Designing a minibinder against ribosomal RNA large subunit methyltransferase H

How can a small helical protein cover a greasy surface that is bordered and interrupted by charges? This site on ribosomal RNA large subunit methyltransferase H, from Pseudomonadota, mixes leucine, proline and aromatic side chains with acids, arginines and exposed loop backbone. Burying nonpolar groups is generally favorable, but polar groups that lose their water need new partners. All structures and outcomes described here are unverified predictions from a model, not measurements.

Target sequence: MRLLVAAIGRLKQGPERDLATRYRERAVALGRSLGFTACEAVEMPESRARRAPDRCAEEAAALLAHLPANGVLIVYDERGRSDLASERIAERIGAWRDGGRPALVIVIGGADGLDEAVRARADLILSFGAATLPHGLVRVLALEQLYRSLTILAGHPYHRGGPDGV

Starting binder sequence: SPNEQFRRFFFIFKEMVKELDGKMSEKERQILLEKLQILEDGVKKGIFSEKTLKEMVEIVNEIIRMLDEIMER

The predicted pose of the binder on its target:
């Protein structure tokens, strides 16, 4: 199963970009032994349309263009689930892989949020609870969650590594 | 669970403080470490009333604001 993180906007050079890259590279390395063929990250520009609904629709079309037929879509959105434990997320990812789904695409929208078409297509919608996070931190946390899910599938101690590892 | 999300925030914030160590003053470092300790203590207690959840979110937002300011330098 191919892994892809697709985001609206660019992550500027700094600690957030470095951490996001580190988790992506760890996911690539660990994923090879688990039946995951890639872990790519793509950035698309924010829409320049004058109205927020038109920006959201243009961004949605760009994001969904990365989703193949029968692909799995995870969406990060404020209205998503914040109560789902990492073990449950990992179990879903494992079941989709074993079910022969061709790709898992994780989507992070722009400043205007996500068009309803993206939410309606999603197989799982996740959030960070009541915390409102800047875009760069959302990227880091999405990739860390992906890596954490792969470590659970592998039986790697990362998820259970004490206070620092949760 | 809210507890796991705050543990993940704590873990990531610790990594960011390490990445920014050369860019912050000793005073800023101590303030961030104190806020991180409050966050860790709340996670270890594992009891999240509505009031406690608001306090934890406030600490998270304060840490984010400080890290953003240091990153903008």
């Amino acid at each position: 199963m191919r892994l892809l993180v697709a985001a609206i906007g660019r992550l500027k050079q700094g600690p957030e970009r470095d951490l996001a890259t580190r988790y992506r590279e760890r996911a690539v390395a660990l994923g090879r032994s688990l039946g995951f063929t890639a872990c790519e990250a793509v950035e698309m520009p924010e829409s320049r349309a004058r109205r927020a609904p038109d920006r959201c629709a243009e961004e949605a079309a760009a994001l969904l263009a990365h989703l193949p037929a029968n692909g799995v879509l995870i969406v990060y959105d404020e209205r998503g689930r914040s109560d789902l434990a990492s073990e449950r997320i990992a179990e879903r990812i494992g079941a989709w892989r074993d079910g022969g789904r061709p790709a898992l695409v994780i989507v992070i929208g722009g400043a205007d949020g996500l068009d309803e078409a993206v939410r309606a297509r999603a197989d799982l919608i996740l959030s960070f609870g009541a915390a409102t996070l800047p875009h760069g931190l959302v990227r880091v946390l999405a990739l860390e969650q992906l890596y954490r899910s792969l470590t659970i599938l592998a039986g790697h101690p990362y998820h259970r590594g004490g206070p620092d590892g949760v | 669970s809210p507890n796991e999300q705050f543990r993940r925030f704590f873990f990531i914030f610790k990594e960011m403080v390490k990445e920014l160590d050369g860019k912050m003053s000793e005073k800023e470092r101590q303030i961030l470490l104190e806020k991180l300790q409050i966050l860790e203590d709340g996670v270890k207690k594992g009891i999240f009333s509505e009031k406690t959840l608001k306090e934890m979110v406030e600490i998270v937002n304060e840490i984010i604001r400080m890290l953003d300011e240091i990153m903008e330098r």

The binder meets the target mainly through its first and third helices. Each mutant is made from, and compared with, the best design so far, called the template. Mutations always refer to the binder.

Mutant 1. What does R8A/F11P do in the first helix? Prediction: Binding is reduced. Binder R8 forms a salt bridge with target E144 and hydrogen bonds to target Q145 and the L141 backbone, none of which alanine can make. Binder F11 rests against target Y158 and D164, which proline only grazes. Proline also tends to disrupt helices, so either mutation could be responsible.

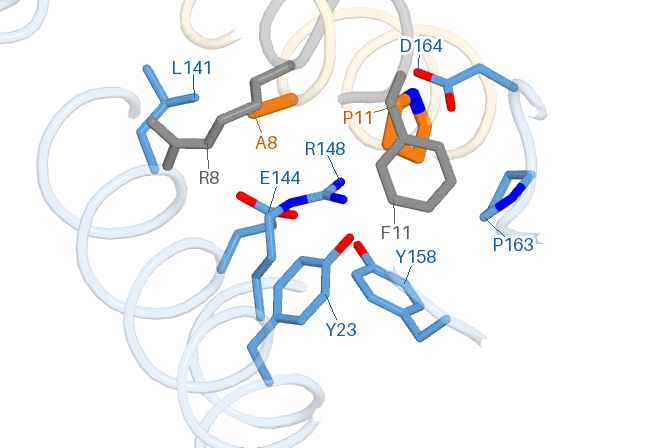
R8A/F11P near target L141, E144, Y158 and D164, with old side chains in gray, new ones in orange and target residues in blue. The close-ups each come from a single predicted structure, whose polar contacts are dashed; the text counts only contacts that most of the models share.

Mutant 2. How does L20F, further along that helix, compare? Prediction: Affinity decreases sharply. Leucine and phenylalanine both touch target P15, so the ring finds no new partner, while binder R8 trades target L141 for F128. These contacts do not explain so large a loss.

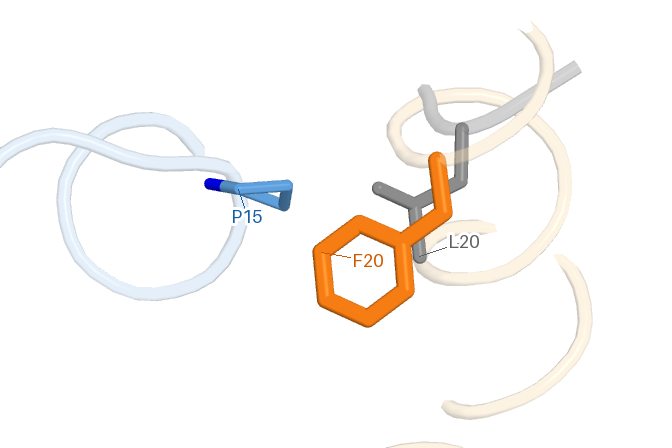
L20F beside target P15.

Mutant 3. What follows from D68Q in the third helix? Prediction: Binding is improved. Binder D68 sits near target E16, one negative charge beside another. Neutral glutamine probably relieves that repulsion, and it also reaches target P134. Nearby, binder M16 replaces F13 as a close contact of target L137. This mutant becomes the template.

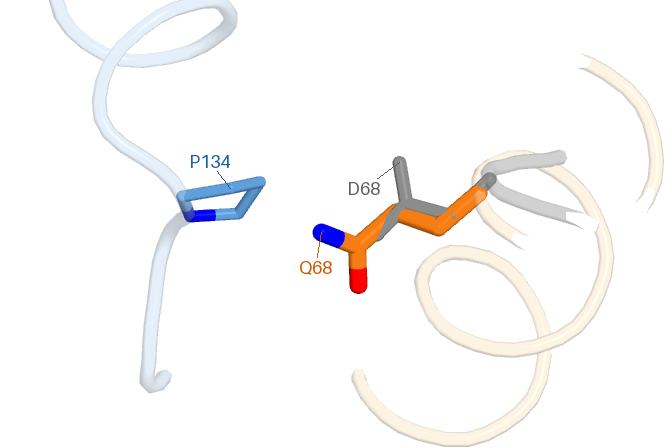
D68Q beside target P134.

Mutant 4. What happens with M16F/N61D, one mutation in each contacting helix? Prediction: Binding is essentially unchanged. Binder F16 keeps methionine's contacts with target E16 and L137 and adds P15, L19 and V140. However, binder D61 loses asparagine's hydrogen bond to the target T132 backbone, and the salt bridge from binder E15 to target R22 disappears. Gains and losses may cancel, and the template stays.

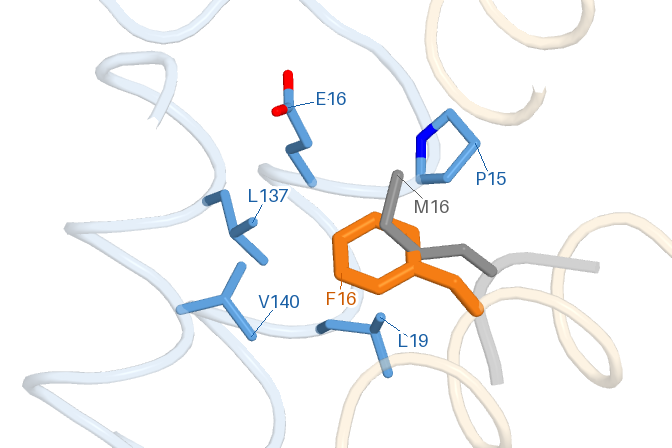
M16F among target P15, E16, L19, L137 and V140.

Mutant 5. What is the effect of V60Y in the third helix? Prediction: Affinity decreases. Valine only brushes target A131, whereas tyrosine hydrogen bonds to target E16 and lies against P134 and L137. But the binder shifts, and its E4 loses its hydrogen bonds to target S86. The large ring seems to make its contacts at the expense of the overall fit.

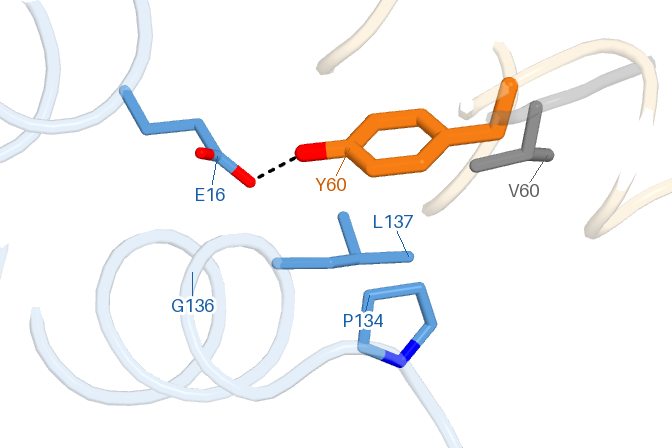
V60Y near target E16, P134 and L137, with the old binder laid onto the new pose.

Mutant 6. How does the binder respond to two neighboring tyrosines, R8Y/F9Y? Prediction: Binding is reduced. Binder Y8 hydrogen bonds to target S86 but gives up arginine's links to target E144, Q145 and L141. Binder Y9 gains a hydrogen bond to the target F128 backbone and exchanges target L141 for A131. Binder E4 also lets go of its hydrogen bonds to target S86. The new polar contacts apparently do not repay the old ones.

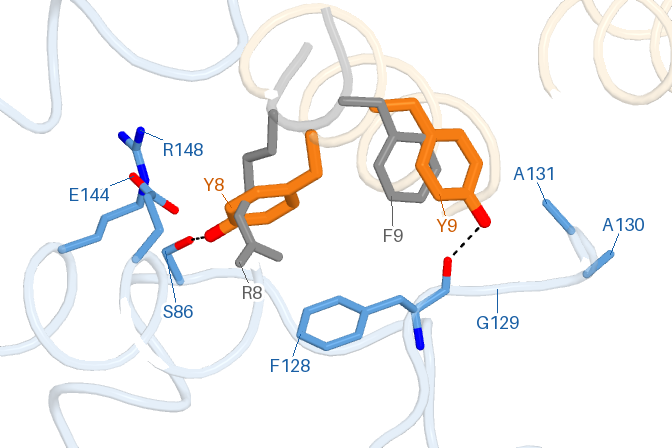
R8Y/F9Y near target S86, F128, A131 and E144.

Mutant 7. What about two leucines, R8L/N61L? Prediction: Affinity decreases greatly, and the model cannot place the binder reliably. Leucine can reproduce neither the salt bridge from binder R8 to target E144 nor the hydrogen bond from binder N61 to the target T132 backbone. Losing polar attachments on both helices is a plausible cause, though their shares cannot be separated.

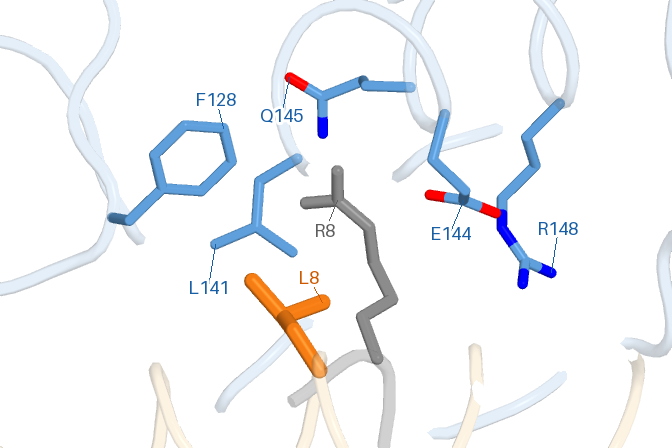
R8L near target L141, E144, Q145 and R148.

Mutant 8. Does Q5M/E15V, in the first helix, alter binding? Prediction: Binding stays about the same. Binder M5 keeps glutamine's contact with target F128 and adds G129. Binder V15 still touches target L19 but cannot form glutamate's salt bridge with target R22. As in mutant 4, that bridge goes without a net penalty, although the accompanying mutation may compensate. The template is retained.

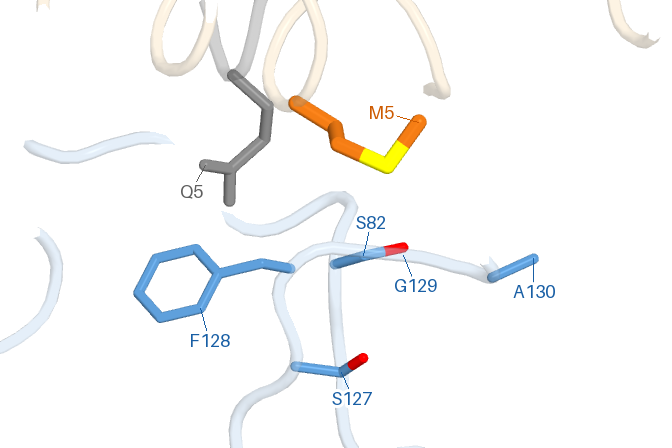
Q5M beside target S82, F128 and G129.

Mutant 9. What comes of shortening an acid with E4D? Prediction: Affinity hardly changes. Near the start of the first helix, aspartate preserves glutamate's hydrogen bonds to the side chain and backbone of target S86, and remains close to the like charge of target E87. Either length appears to serve, and the template keeps E4.

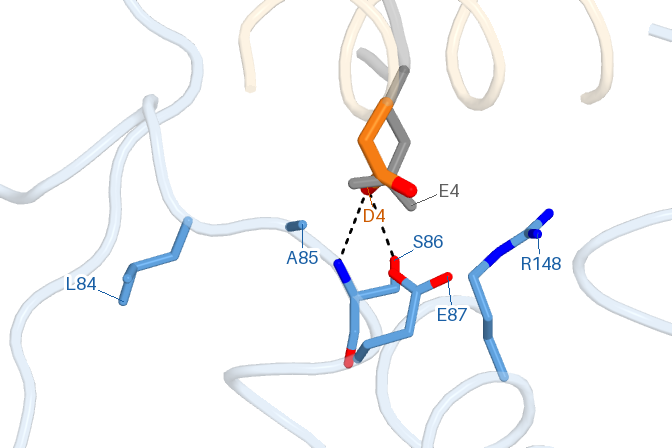
E4D beside target A85, S86 and E87.

Mutant 10. How does the isomer swap I64L fare in the third helix? Prediction: Binding is greatly reduced. Isoleucine touches both target P134 and L137, while leucine here keeps only P134. The two are similarly greasy but branch at different carbons, which suggests that this patch is sensitive to shape.

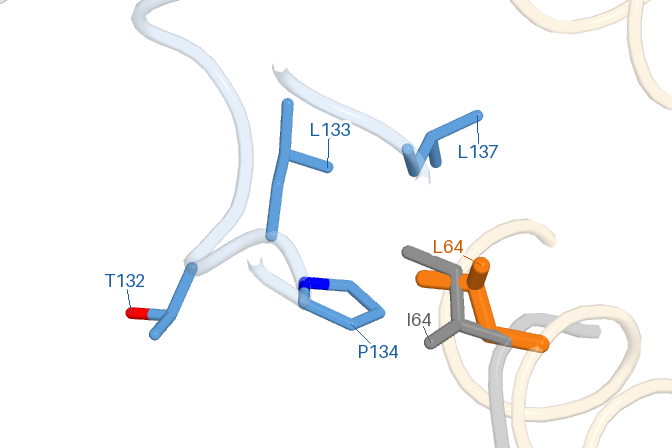
I64L near target L133, P134 and L137.

Mutant 11. What does the charge reversal E4K bring? Prediction: Affinity decreases. Lysine removes the like-charge pairing with target E87, but it cannot accept hydrogen bonds, and those to target S86 vanish. Binder R8 also loses its hydrogen bonds to target L141 and Q145. Together with E4D, this suggests that bonding to target S86 matters more than avoiding E87.

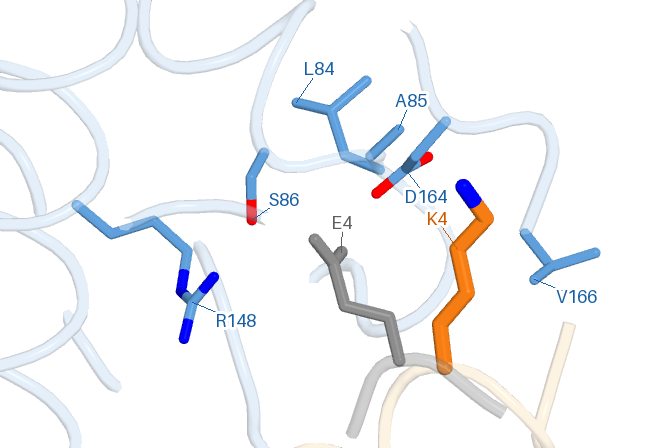
E4K near target A85, S86 and D164.

Mutant 12. What is the result of F13Y/Q68T? Prediction: Binding is strongly reduced, with no dependable placement of the binder. In the template, binder F13 lightly touches target L137 and binder Q68 lies against target P134. Tyrosine may bring a hydroxyl into greasy surroundings, and threonine is shorter than glutamine and less suited to a helix. Both explanations remain conjecture.

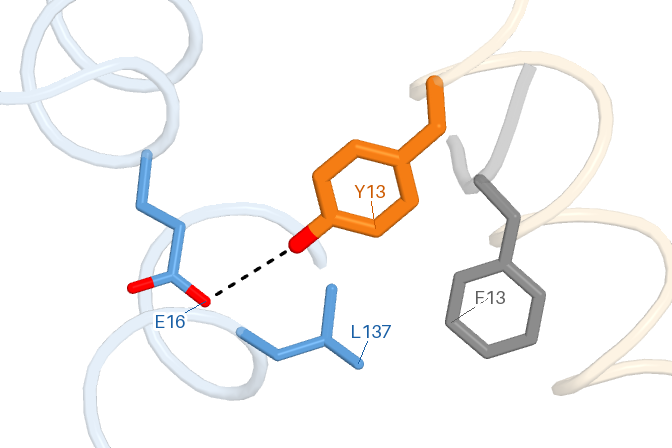
F13Y near target E16 and L137.

Mutant 13. What happens when V60Y/I64F puts two rings in the third helix? Prediction: Affinity decreases steeply, and the binder's position becomes uncertain. In the template, binder V60 skims target A131 and binder I64 covers target P134 and L137. Tyrosine alone reaches those last two residues in mutant 5, so the rings may compete for the same space.

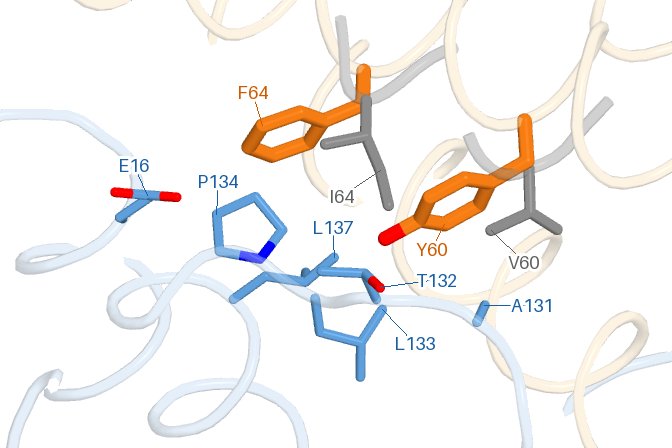
V60Y/I64F near target A131, P134 and L137.

Mutant 14. How does R7K/E19M, in the first helix, turn out? Prediction: Binding is improved. Binder R7 lies near the like charge of target R148, while lysine makes only a glancing contact with target R160. Binder M19 gives up glutamate's salt bridge with target R22 but removes a negative charge beside target D18, and it lies along target P15, D18 and L19. Less repulsion and more nonpolar contact may both help, though neither mutation is tested alone. Both enter the template.

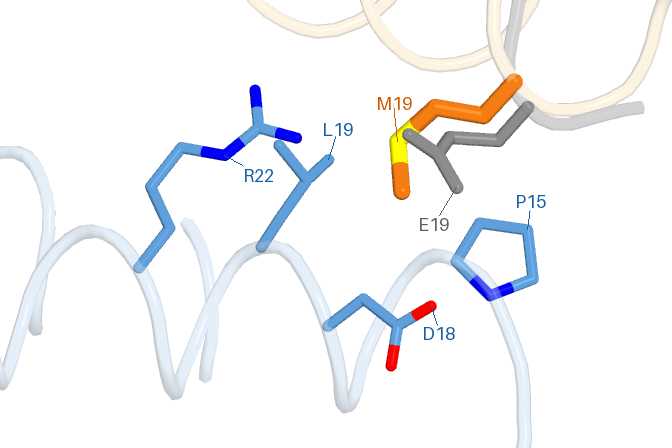
E19M among target P15, D18, L19 and R22.

Mutant 15. What does M19F make of the same spot? Prediction: Affinity decreases. The ring keeps target P15 and D18 and reaches G14, but loses methionine's contact with target L19. A new contact between binder F10 and target V166 does not make up the difference. A flexible chain probably follows this surface better than a rigid ring.

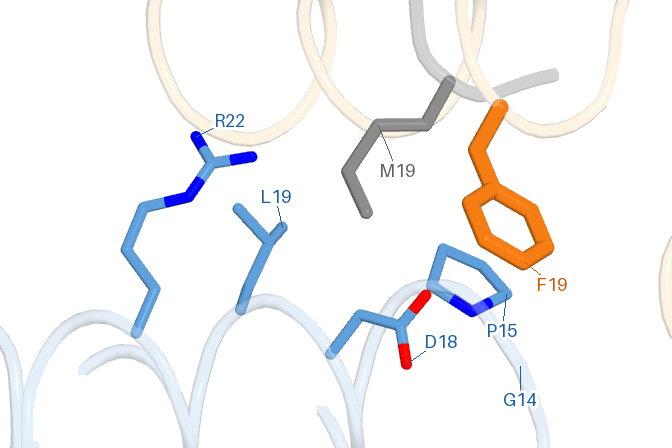
M19F among target G14, P15, D18 and L19.

Mutant 16. How does I64L behave in the current template? Prediction: Binding is reduced, though less severely than in mutant 10. This time leucine touches both target P134 and L137, just as isoleucine does. A lost contact therefore cannot explain both results, and a finer difference in fit is the likelier reason.

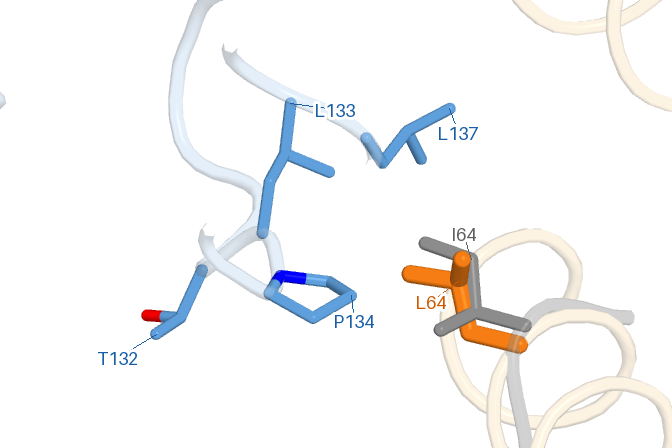
I64L beside target P134 and L137.

Mutant 17. What is the outcome of R8K/F13W? Prediction: Affinity decreases by a large margin. Binder K8 keeps the positive charge but loses arginine's salt bridge with target E144 and its hydrogen bonds to target L141 and Q145. Binder W13 touches target L137, as phenylalanine does, and binder E4 loses its hydrogen bonds to target S86. Charge alone may not replace arginine's broad hydrogen-bonding group, but tryptophan's bulk could also be at fault.

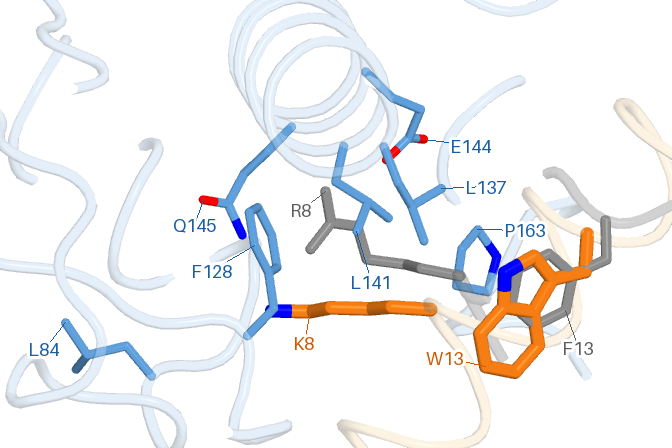
R8K/F13W near target L137, L141, E144 and Q145.

Mutant 18. What if E15F/E72Y replaces two acids with aromatics? Prediction: Binding is much reduced. Binder F15 touches target L19 and R22 but loses the salt bridge to R22. In the third helix, binder Y72 loses glutamate's salt bridge to target K12 and makes little contact in return. Since mutant 8 tolerates losing the first bridge, ring bulk, the second bridge or the combination may be responsible.

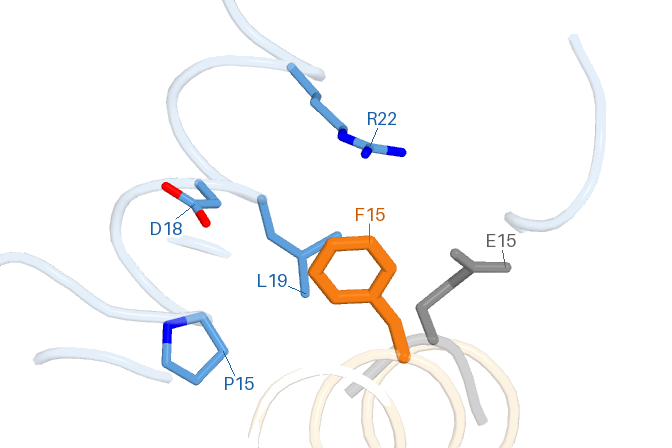
E15F near target L19 and R22.

Mutant 19. What does Q5N/S25T do? Prediction: Affinity increases. Binder N5 keeps glutamine's contact with target F128 and adds a hydrogen bond to the target S82 backbone, while binder S1 pairs backbone to backbone with target D83. Binder R8 now hydrogen bonds to target S86 in place of L141 and Q145. Binder position 25, in a loop, has no lasting target contact as either residue. N5 is thus the more direct explanation, but an indirect effect of T25 remains possible. Both are carried forward.

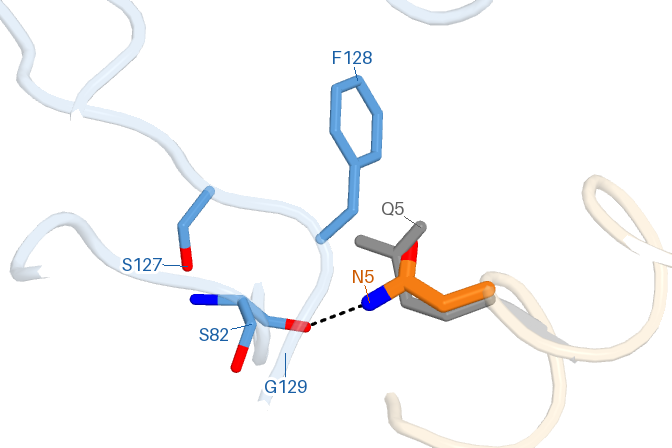
Q5N beside target S82 and F128.

The best design is mutant 19, which carries Q5N/R7K/E19M/S25T/D68Q. Its predicted binding is greatly improved over the starting binder, and its interface is modelled with confidence.

Final binder sequence: SPNENFKRFFFIFKEMVKMLDGKMTEKERQILLEKLQILEDGVKKGIFSEKTLKEMVEIVNEIIRMLQEIMER

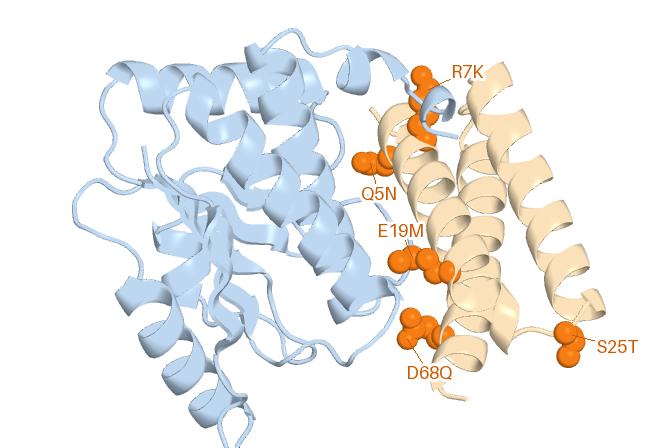
The final complex, with the target in pale blue, the binder in pale orange and side chains that differ from the start as orange spheres.

What does this target want from a binder? The predictions favor a nonpolar center held in place by well-aimed polar groups. In the first helix, they favor an acid at binder position 4 to hydrogen bond with target S86, and arginine at 8 to pair with target E144. Every mutant lacking that arginine has reduced predicted binding, although each has a second mutation. Asparagine at binder position 5 and at 61 reaches the backbone of target S82 and T132, respectively.

In the modelled center, binder F9 covers target F128, L133 and L141, binder I12 meets target Y23 and V140, and binder F13 meets target L137. The predictions favor isoleucine at binder position 64, against target P134 and L137, with a small valine at 60. Beside the target's acids they favor neutral side chains: flexible methionine at binder position 19, near target D18, and glutamine at 68, which hydrogen bonds to target E16 in the final design.

The predictions argue against aromatic rings at binder positions 19, 20 and 60, leucine at 64, lysine at 4 and aspartate at 68. Extra contacts are not enough when they disturb the fit elsewhere.